# Shaping a nanobody against a bacterial calcium-binding protein

The surface this nanobody covers runs across strands, loops and helices of a bacterial calcium-binding protein, and it mixes hydrophobic side chains with charged ones. Every structure and every statement about binding here comes from computational prediction, not from measurement.

Target sequence: MIDEAVVDCYNESEQAMGLFTMIEESLSLPFPITIFGVQVTVEAVRQNDTGEVVAVCTRGRERQNIPIVDLPLPTPRPKGAEWIEAYRRWARGR

Starting nanobody: QVQLVESGGGLVQAGGSLRLSCTASGYTSDIRLMAWYRQAPGKERELVAAIFRGGTTFYADSVKGRFTISRDNTKNTVSLQMDSLKPEDTAVYYCNAMAIGVDTGEPTQFWGQGTQVTVSS

Folding the sequences together gives this model.
């Protein structure tokens, strides 16, 4: 999965963008997660200015961008969640 | 495998302040989220505040503007500064840490033993 995402990528910035692209294409959005005993909705994924993949999360009227590696995956996992797992492994290996 | 130790509870007059601290020890590398919960007698445990490893915070509406959560990732310590305390803040406060598995994204939670905060009127 990581190898598929980084085909023709020459540096870490391009590798992160490749993994982001796979997440963006594959992840079924929106989906709920439970954090702190409350439901938070993941509405979108983005890449921030430092190249991190972030989730756009909402609860009521509040919106926050949270690094996707900091979010628990729900059960059952959304379609495409395997790419989040691939990104998490790639990010830890750095 | 992860142990959480809280400190800083006690008795305080309404309008006063307390600072809670919680230190995680053991296998702490996967801890992504730390939080404070509280439970008053006869009530369900409720979230007070939480902080992600990257610094993003969440607060219960009832404590917004009065409580401040902070985190030192190098010491695996989370703190809760509680200002303008009210009698309704009286509860046992519990430290919580959530580890997220690198390969699975599955959460595991760890709980402290709790520290009593009592706010007298």
């Amino acid at each position: 999965m990581i190898d598929e995402a980084v085909v023709d990528c020459y540096n870490e910035s391009e590798q992160a963008m490749g993994l982001f692209t796979m997440i963006e294409e594959s992840l079924s959005l929106p989906f709920p997660i439970t954090i702190f005993g409350v439901q938070v909705t993941v509405e979108a994924v983005r890449q921030n200015d430092t190249g991190e993949v972030v989730a756009v999360c909402t609860r009521g009227r509040e919106r926050q961008n949270i690094p996707i590696v900091d979010l628990p995956l729900p059960t059952p996992r959304p379609k495409g969640a395997e790419w989040i797992e691939a990104y998490r492994r790639w990010a830890r290996g750095r | 495998q992860v142990q959480l130790v809280e400190s800083g509870g006690g008795l305080v007059q309404a309008g006063g302040s307390l600072r809670l601290s919680c230190t995680a020890s053991g296998y702490t590398s996967d801890i992504r989220l730390m939080a404070w919960y509280r439970q008053a007698p006869g009530k369900e445990r409720e979230l007070v505040a939480a902080i992600f490893r990257g610094g993003t915070t969440f607060y219960a509406d009832s404590v917004k503007g009065r409580f401040t959560i902070s985190r030192d990732n190098t010491k695996n310590t989370v703190s809760l500064q509680m200002d303008s305390l009210k009698p309704e803040d009286t509860a046992v406060y519990y430290c919580n840490a959530m580890a997220i598995g690198v390969d699975t994204g599955e959460p595991t939670q760890f709980w402290g033993q709790g520290t009593q905060v009592t706010v007298s009127s």

Residues are numbered sequentially along each chain, without an antibody numbering scheme. At the outset, the binder's CDR1 reaches target D70 and R92, its CDR2 lies against target F36, Q64 and I66, and its CDR3 extends from target D70–L73 to R89 and R92. Each candidate carries one or more swaps in the binder and is compared with the parent sequence, the best design up to that point.

## 1. R53Y and E106L

What happens with R53Y in CDR2 and E106L in CDR3? Computed binding goes up. Position 53 only grazes target D70, before and after. E106 has no steady partner, whereas leucine rests against target L73 and R77, plausibly a better use of that nonpolar surface.

Elsewhere, binder D103 gains a salt bridge to target R89, while binder F58 leaves target Q64 and I66 and binder K64 loses its bridge to target E62. Neither swap can take sole credit, and both enter the parent sequence.

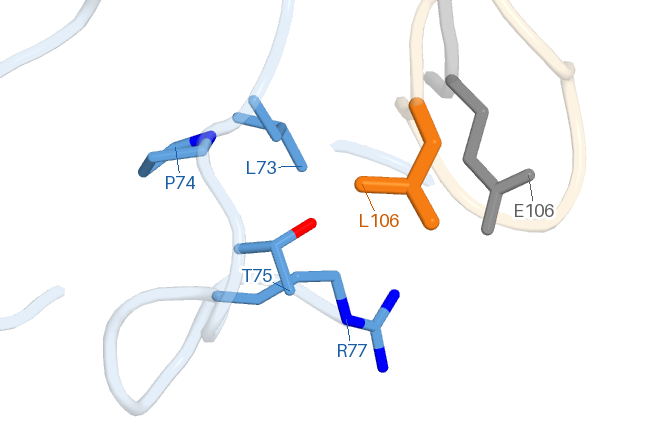
E106L near target L73, P74, T75 and R77, with the old side chain gray, the new one orange and the target's residues blue. The close-ups each come from a single predicted structure, whose polar contacts are dashed; a bond that most other predictions lack is treated as absent in the text.

## 2. M98Y

How does M98Y fare in CDR3? Computed binding goes down sharply. The methionine lies against target P72, but with tyrosine the complex cannot be modelled reliably. A broad, rigid ring may not fit where a flexible chain does.

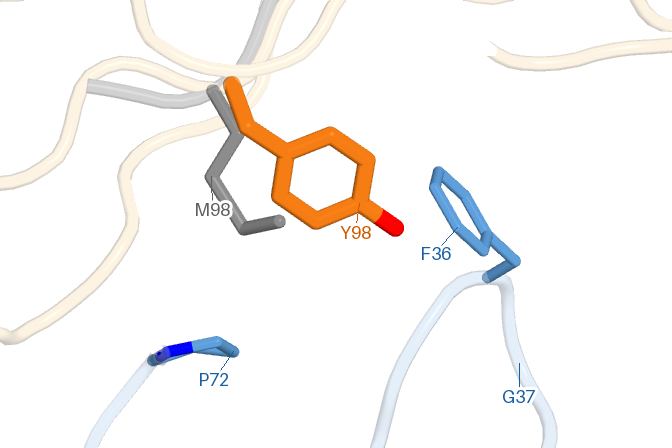
M98Y with target F36, G37 and P72.

## 3. G105A

What does one added methyl group, G105A in CDR3, do? Computed binding goes down. Glycine makes a backbone-to-backbone hydrogen bond with target L73, which alanine trades for packing against L73 and R77. Binder I100 also loses target L71, and binder L106 loses target L73. The methyl probably nudges the loop out of its close fit.

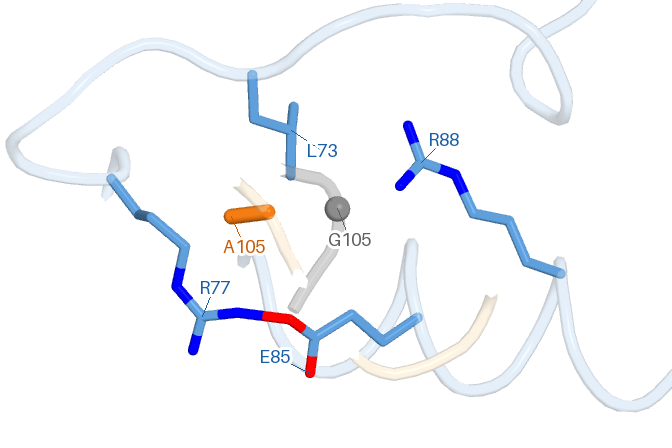
G105A with target L73, R77, E85 and R88.

## 4. D103Q

And D103Q, in the same loop? Here computed binding goes down steeply. The aspartate forms a salt bridge with target R89, which neutral glutamine cannot do, and no dependable pose emerges. Negative charge may suit this arginine-rich helix, although the swap changes length as well.

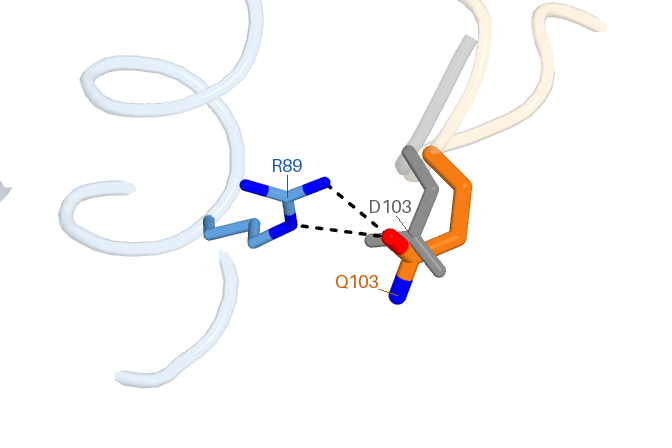
D103Q beside target R89.

## 5. D30G and L33I

What comes of pairing D30G with L33I in CDR1? Computed binding stays about level. Glycine gives up the aspartate's salt bridge and only brushes target R92, while isoleucine sits against target F36 as leucine does. The swaps could each be neutral or could offset one another. The parent sequence is unchanged.

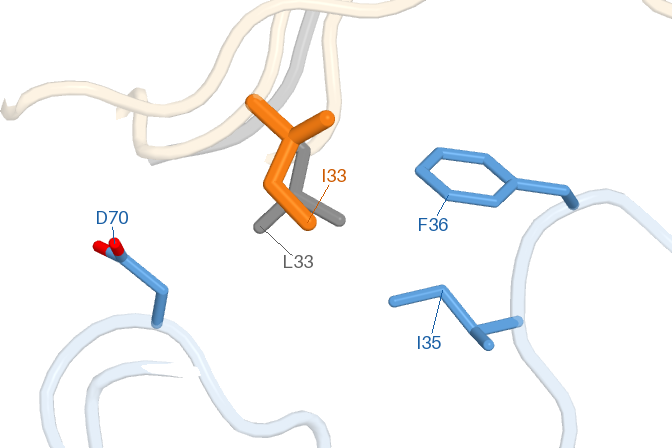
L33I with target I35, F36 and D70.

## 6. I100T

Where does I100T in CDR3 lead? Computed binding goes down a long way. Isoleucine nestles against target D70, L71 and P72, whereas the threonine candidate has no trustworthy pose. Threonine keeps the branched shape but is smaller and polar, suggesting that this spot needs hydrophobic bulk.

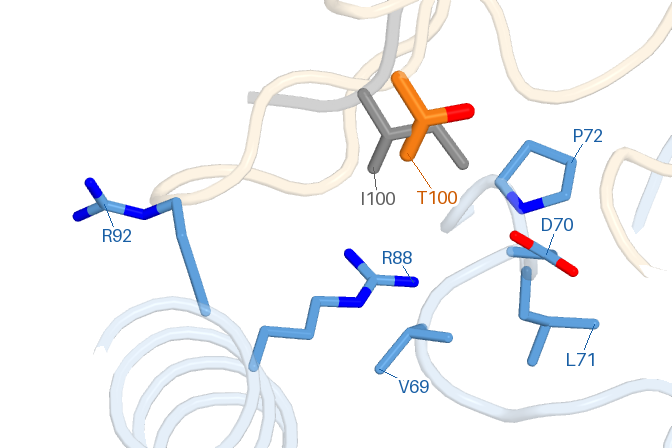
I100T among target V69, D70, L71, P72, R88 and R92.

## 7. S29F, T56P and V102P

What about one swap in each CDR: S29F, T56P and V102P? Computed binding goes up. S29 hardly reaches target R92, but phenylalanine packs against it, as aromatic rings often do with arginine. Position 56 moves from a faint touch on target Q64 to a seat on the nonpolar I66 and P67. P102 keeps the valine's contact with target R92 but not R89.

The binder's G54 and T57 gain backbone hydrogen bonds to target D70 and Q64, respectively. Binder F52 adds target L71, while binder L106 loses target L73. The prolines may steady their loops, but the gain belongs to the trio, and all three are kept.

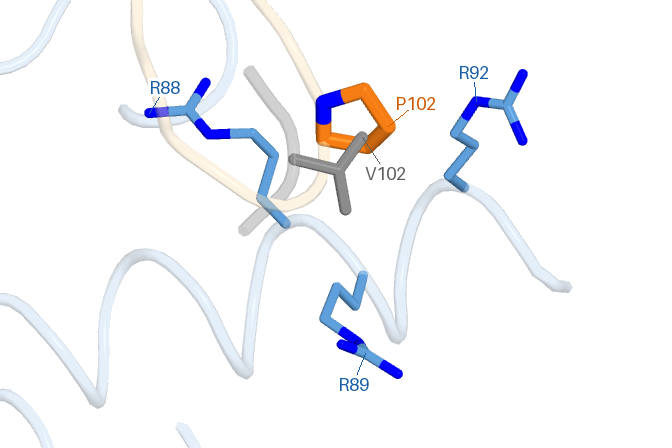
V102P beside target R88, R89 and R92.

## 8. Y53G, P56L and G105T

How do Y53G and P56L in CDR2 combine with G105T in CDR3? Computed binding goes down heavily. In the parent sequence, Y53 makes a backbone hydrogen bond to target D70, P56 rests on target I66 and P67, and G105 bonds to the backbone of target L73. The candidate cannot be placed with confidence. A looser CDR2 could be responsible, as could threonine at a position where even alanine is unfavorable.

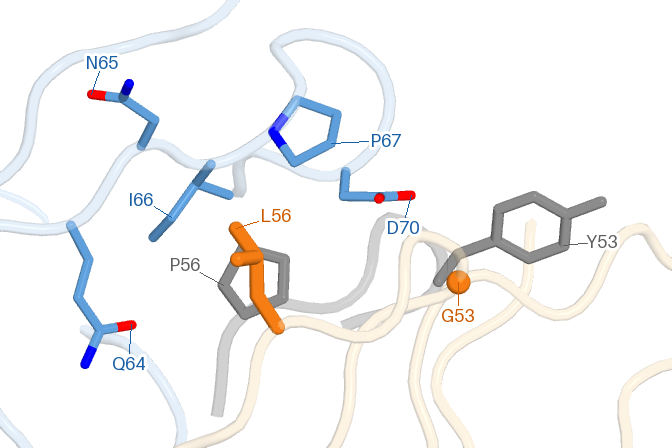
P56L and Y53G with target Q64, N65, I66, P67 and D70.

## 9. L33G, F52M and I100P

What follows from L33G, F52M and I100P, spread over the three CDRs? Computed binding goes down by a wide margin, with no reliable pose. In the parent sequence, L33 touches target F36, F52 spans target I35, F36, I66, D70 and L71, and I100 meets target D70, L71, P72 and R88. Together the swaps probably strip too much hydrophobic packing from the center.

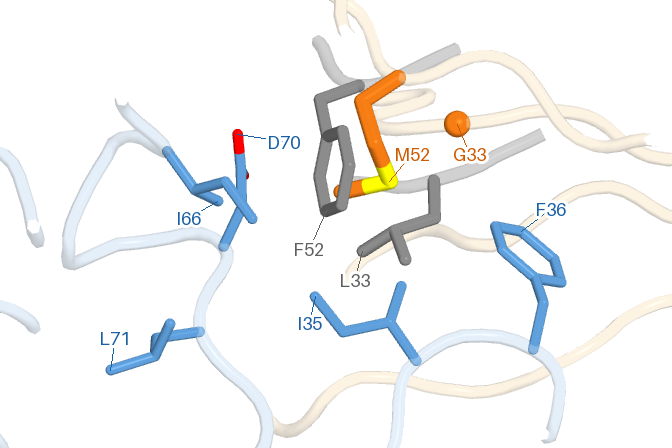
F52M and L33G with target I35, F36, I66, D70 and L71.

## 10. F29W, Y59W and L106W

What is the effect of three tryptophans, F29W, Y59W and L106W, one per CDR? Computed binding goes down markedly. Binder F29 already lies on target R92, while binder Y59 and L106 only skim target R59 and T75, respectively. The larger rings yield no convincing complex. Crowding is possible, but the contacts do not identify a cause.

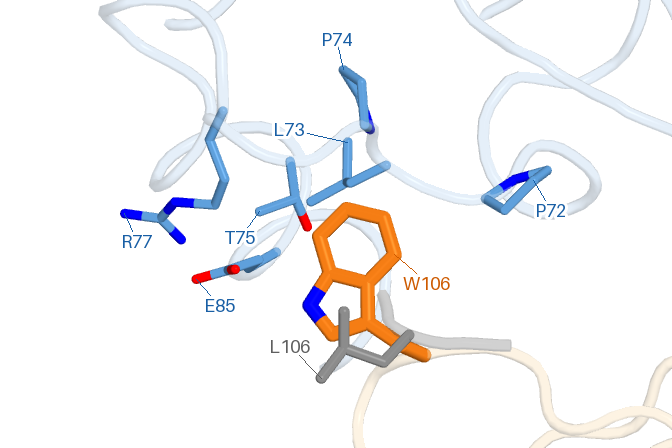
L106W, laid onto the parent sequence's pose, near target P72, L73, P74, T75, R77 and E85.

## 11. L33R, P56T and G105T

How does a candidate with L33R, P56T and G105T compare? Computed binding goes down sharply, and its placement is uncertain. Arginine puts charge where leucine meets target F36, position 56 loses the ring that sits on target I66 and P67, and threonine replaces the glycine bonded to target L73. Any of these could contribute.

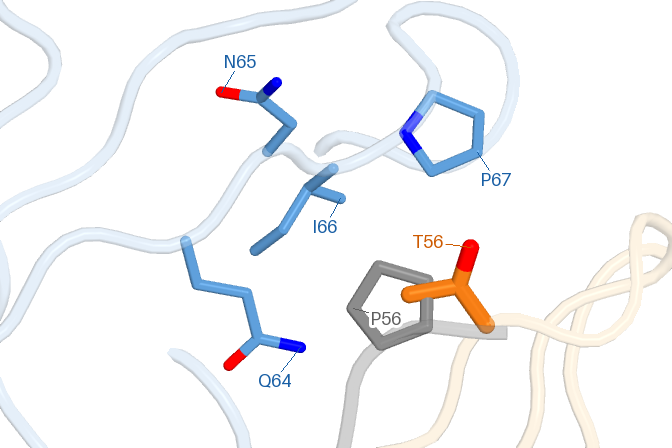
P56T with target Q64, N65, I66 and P67.

## 12. D30N, Y53E and Y59E

What if D30N in CDR1 joins Y53E and Y59E in CDR2? Computed binding goes down greatly, leaving no credible pose. Asparagine lacks the charge that pairs D30 with target R92. Glutamate at 53, where the backbone bonds to target D70, might repel that aspartate. Binder Y59 has only slight contact with target R59, so its part is unclear.

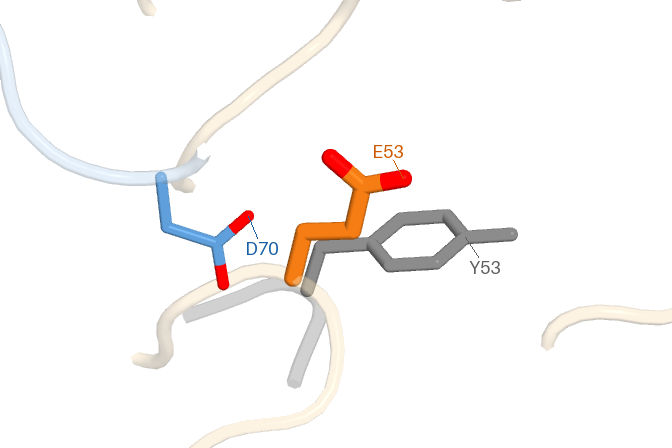
Y53E, laid onto the parent sequence's pose, beside target D70.

## 13. L33I

What does L33I in CDR1 do alone? Computed binding goes up, and the swap is carried forward. Both isomers contact target F36, but binder F58 now joins that ring as binder A35 leaves it. The different branching may improve the fit around F36.

Binder D103 loses its salt bridge to target R89, so that bridge is apparently dispensable here. Candidate 5 may have masked the isoleucine's benefit with D30G, though its parent sequence also differed.

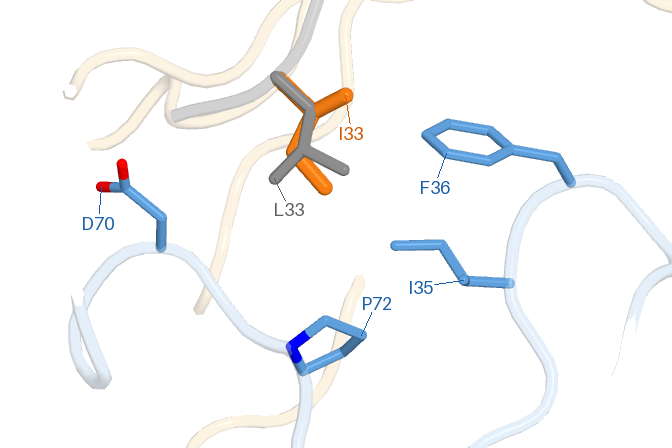
L33I with target I35, F36, D70 and P72.

## 14. A99R

What changes with A99R in CDR3? Computed binding holds roughly steady. Neither residue makes a lasting contact with the target, which probably explains why so different a side chain is tolerated. The parent sequence keeps alanine.

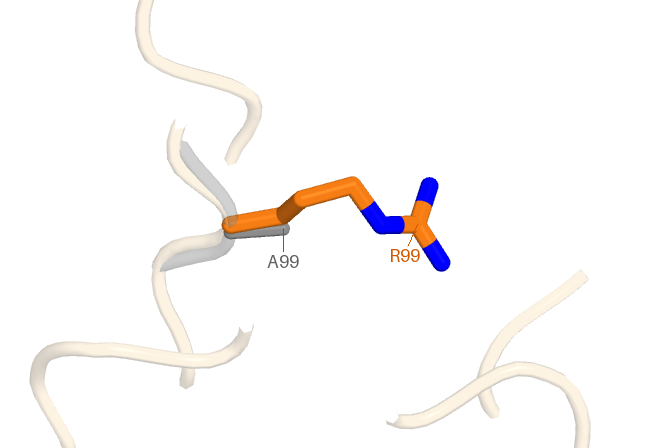
A99R, with no target residue close enough to be drawn.

## 15. Y53P and G54Y

How do the neighboring CDR2 swaps Y53P and G54Y turn out? Computed binding goes down steeply. Both original residues make backbone hydrogen bonds to target D70, and the candidate finds no dependable pose. Proline has no backbone NH to donate, and tyrosine cannot easily adopt every conformation open to glycine, so either might disrupt this turn.

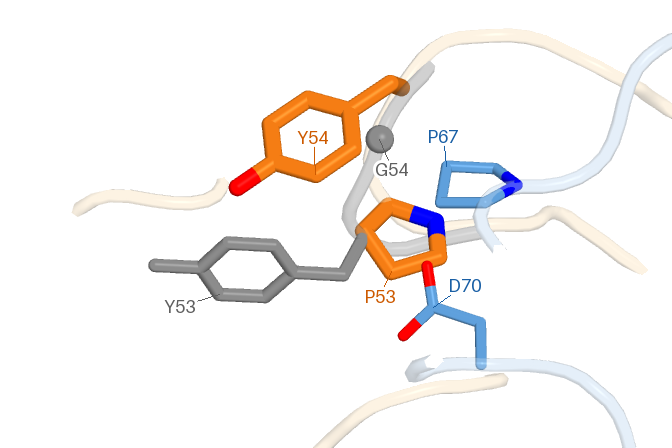
G54Y and Y53P near target P67 and D70.

## 16. D30W and P102A

What results from D30W in CDR1 with P102A in CDR3? Computed binding goes down substantially. Tryptophan packs against target R92 but forfeits the salt bridge. Alanine loses the proline's contact with R92 and only grazes target E85 and R88.

The binder also loses hydrogen bonds from Y27 to target R92 and from Y53 to target D70, along with F58's contact with target F36. Regaining contacts from binder M98 to target P72 and from binder D103 to target R89 appears not to compensate.

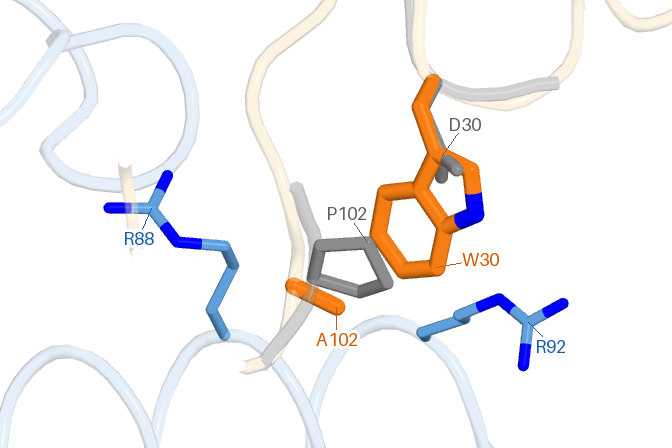
P102A and D30W with target R88 and R92.

## What this target wants from a binder

The best design is candidate 13, carrying S29F, L33I, R53Y, T56P, V102P and E106L. Its computed binding is far above that of the starting nanobody, although its interface is predicted with only moderate confidence.

Final sequence: QVQLVESGGGLVQAGGSLRLSCTASGYTFDIRIMAWYRQAPGKERELVAAIFYGGPTFYADSVKGRFTISRDNTKNTVSLQMDSLKPEDTAVYYCNAMAIGPDTGLPTQFWGQGTQVTVSS

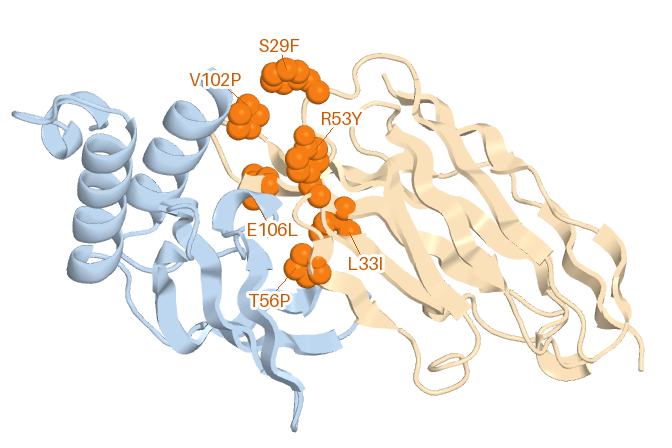
The whole final complex, with the target pale blue, the binder pale orange and the side chains that differ from the start shown as orange spheres.

The predictions favor a snug hydrophobic center. Binder I33, L47, A50, F52 and F58 surround target F36, P56 rests on target I66 and P67, and I100 and P107 meet target P72. Isoleucine is preferred to leucine at 33 and to threonine at 100, and methionine to tyrosine at 98.

Around that center, the models favor specific polar pairings. Target D70 takes a salt bridge from binder R32 and backbone hydrogen bonds from Y53 and G54, while binder T57 and G105 bond to target Q64 and L73. Target R92 is held by the binder's acidic D30, hydrogen-bonding Y27 and the rings of F29 and P102.

Swaps tested alone argue against a side chain at binder position 105, a small polar residue at 100, a bulky ring at 98 and glutamine in place of D103. Combined swaps suggest, less firmly, that it is best to avoid thinning the hydrophobic center, reshaping the turn at 53 and 54, or disturbing the group around target R92.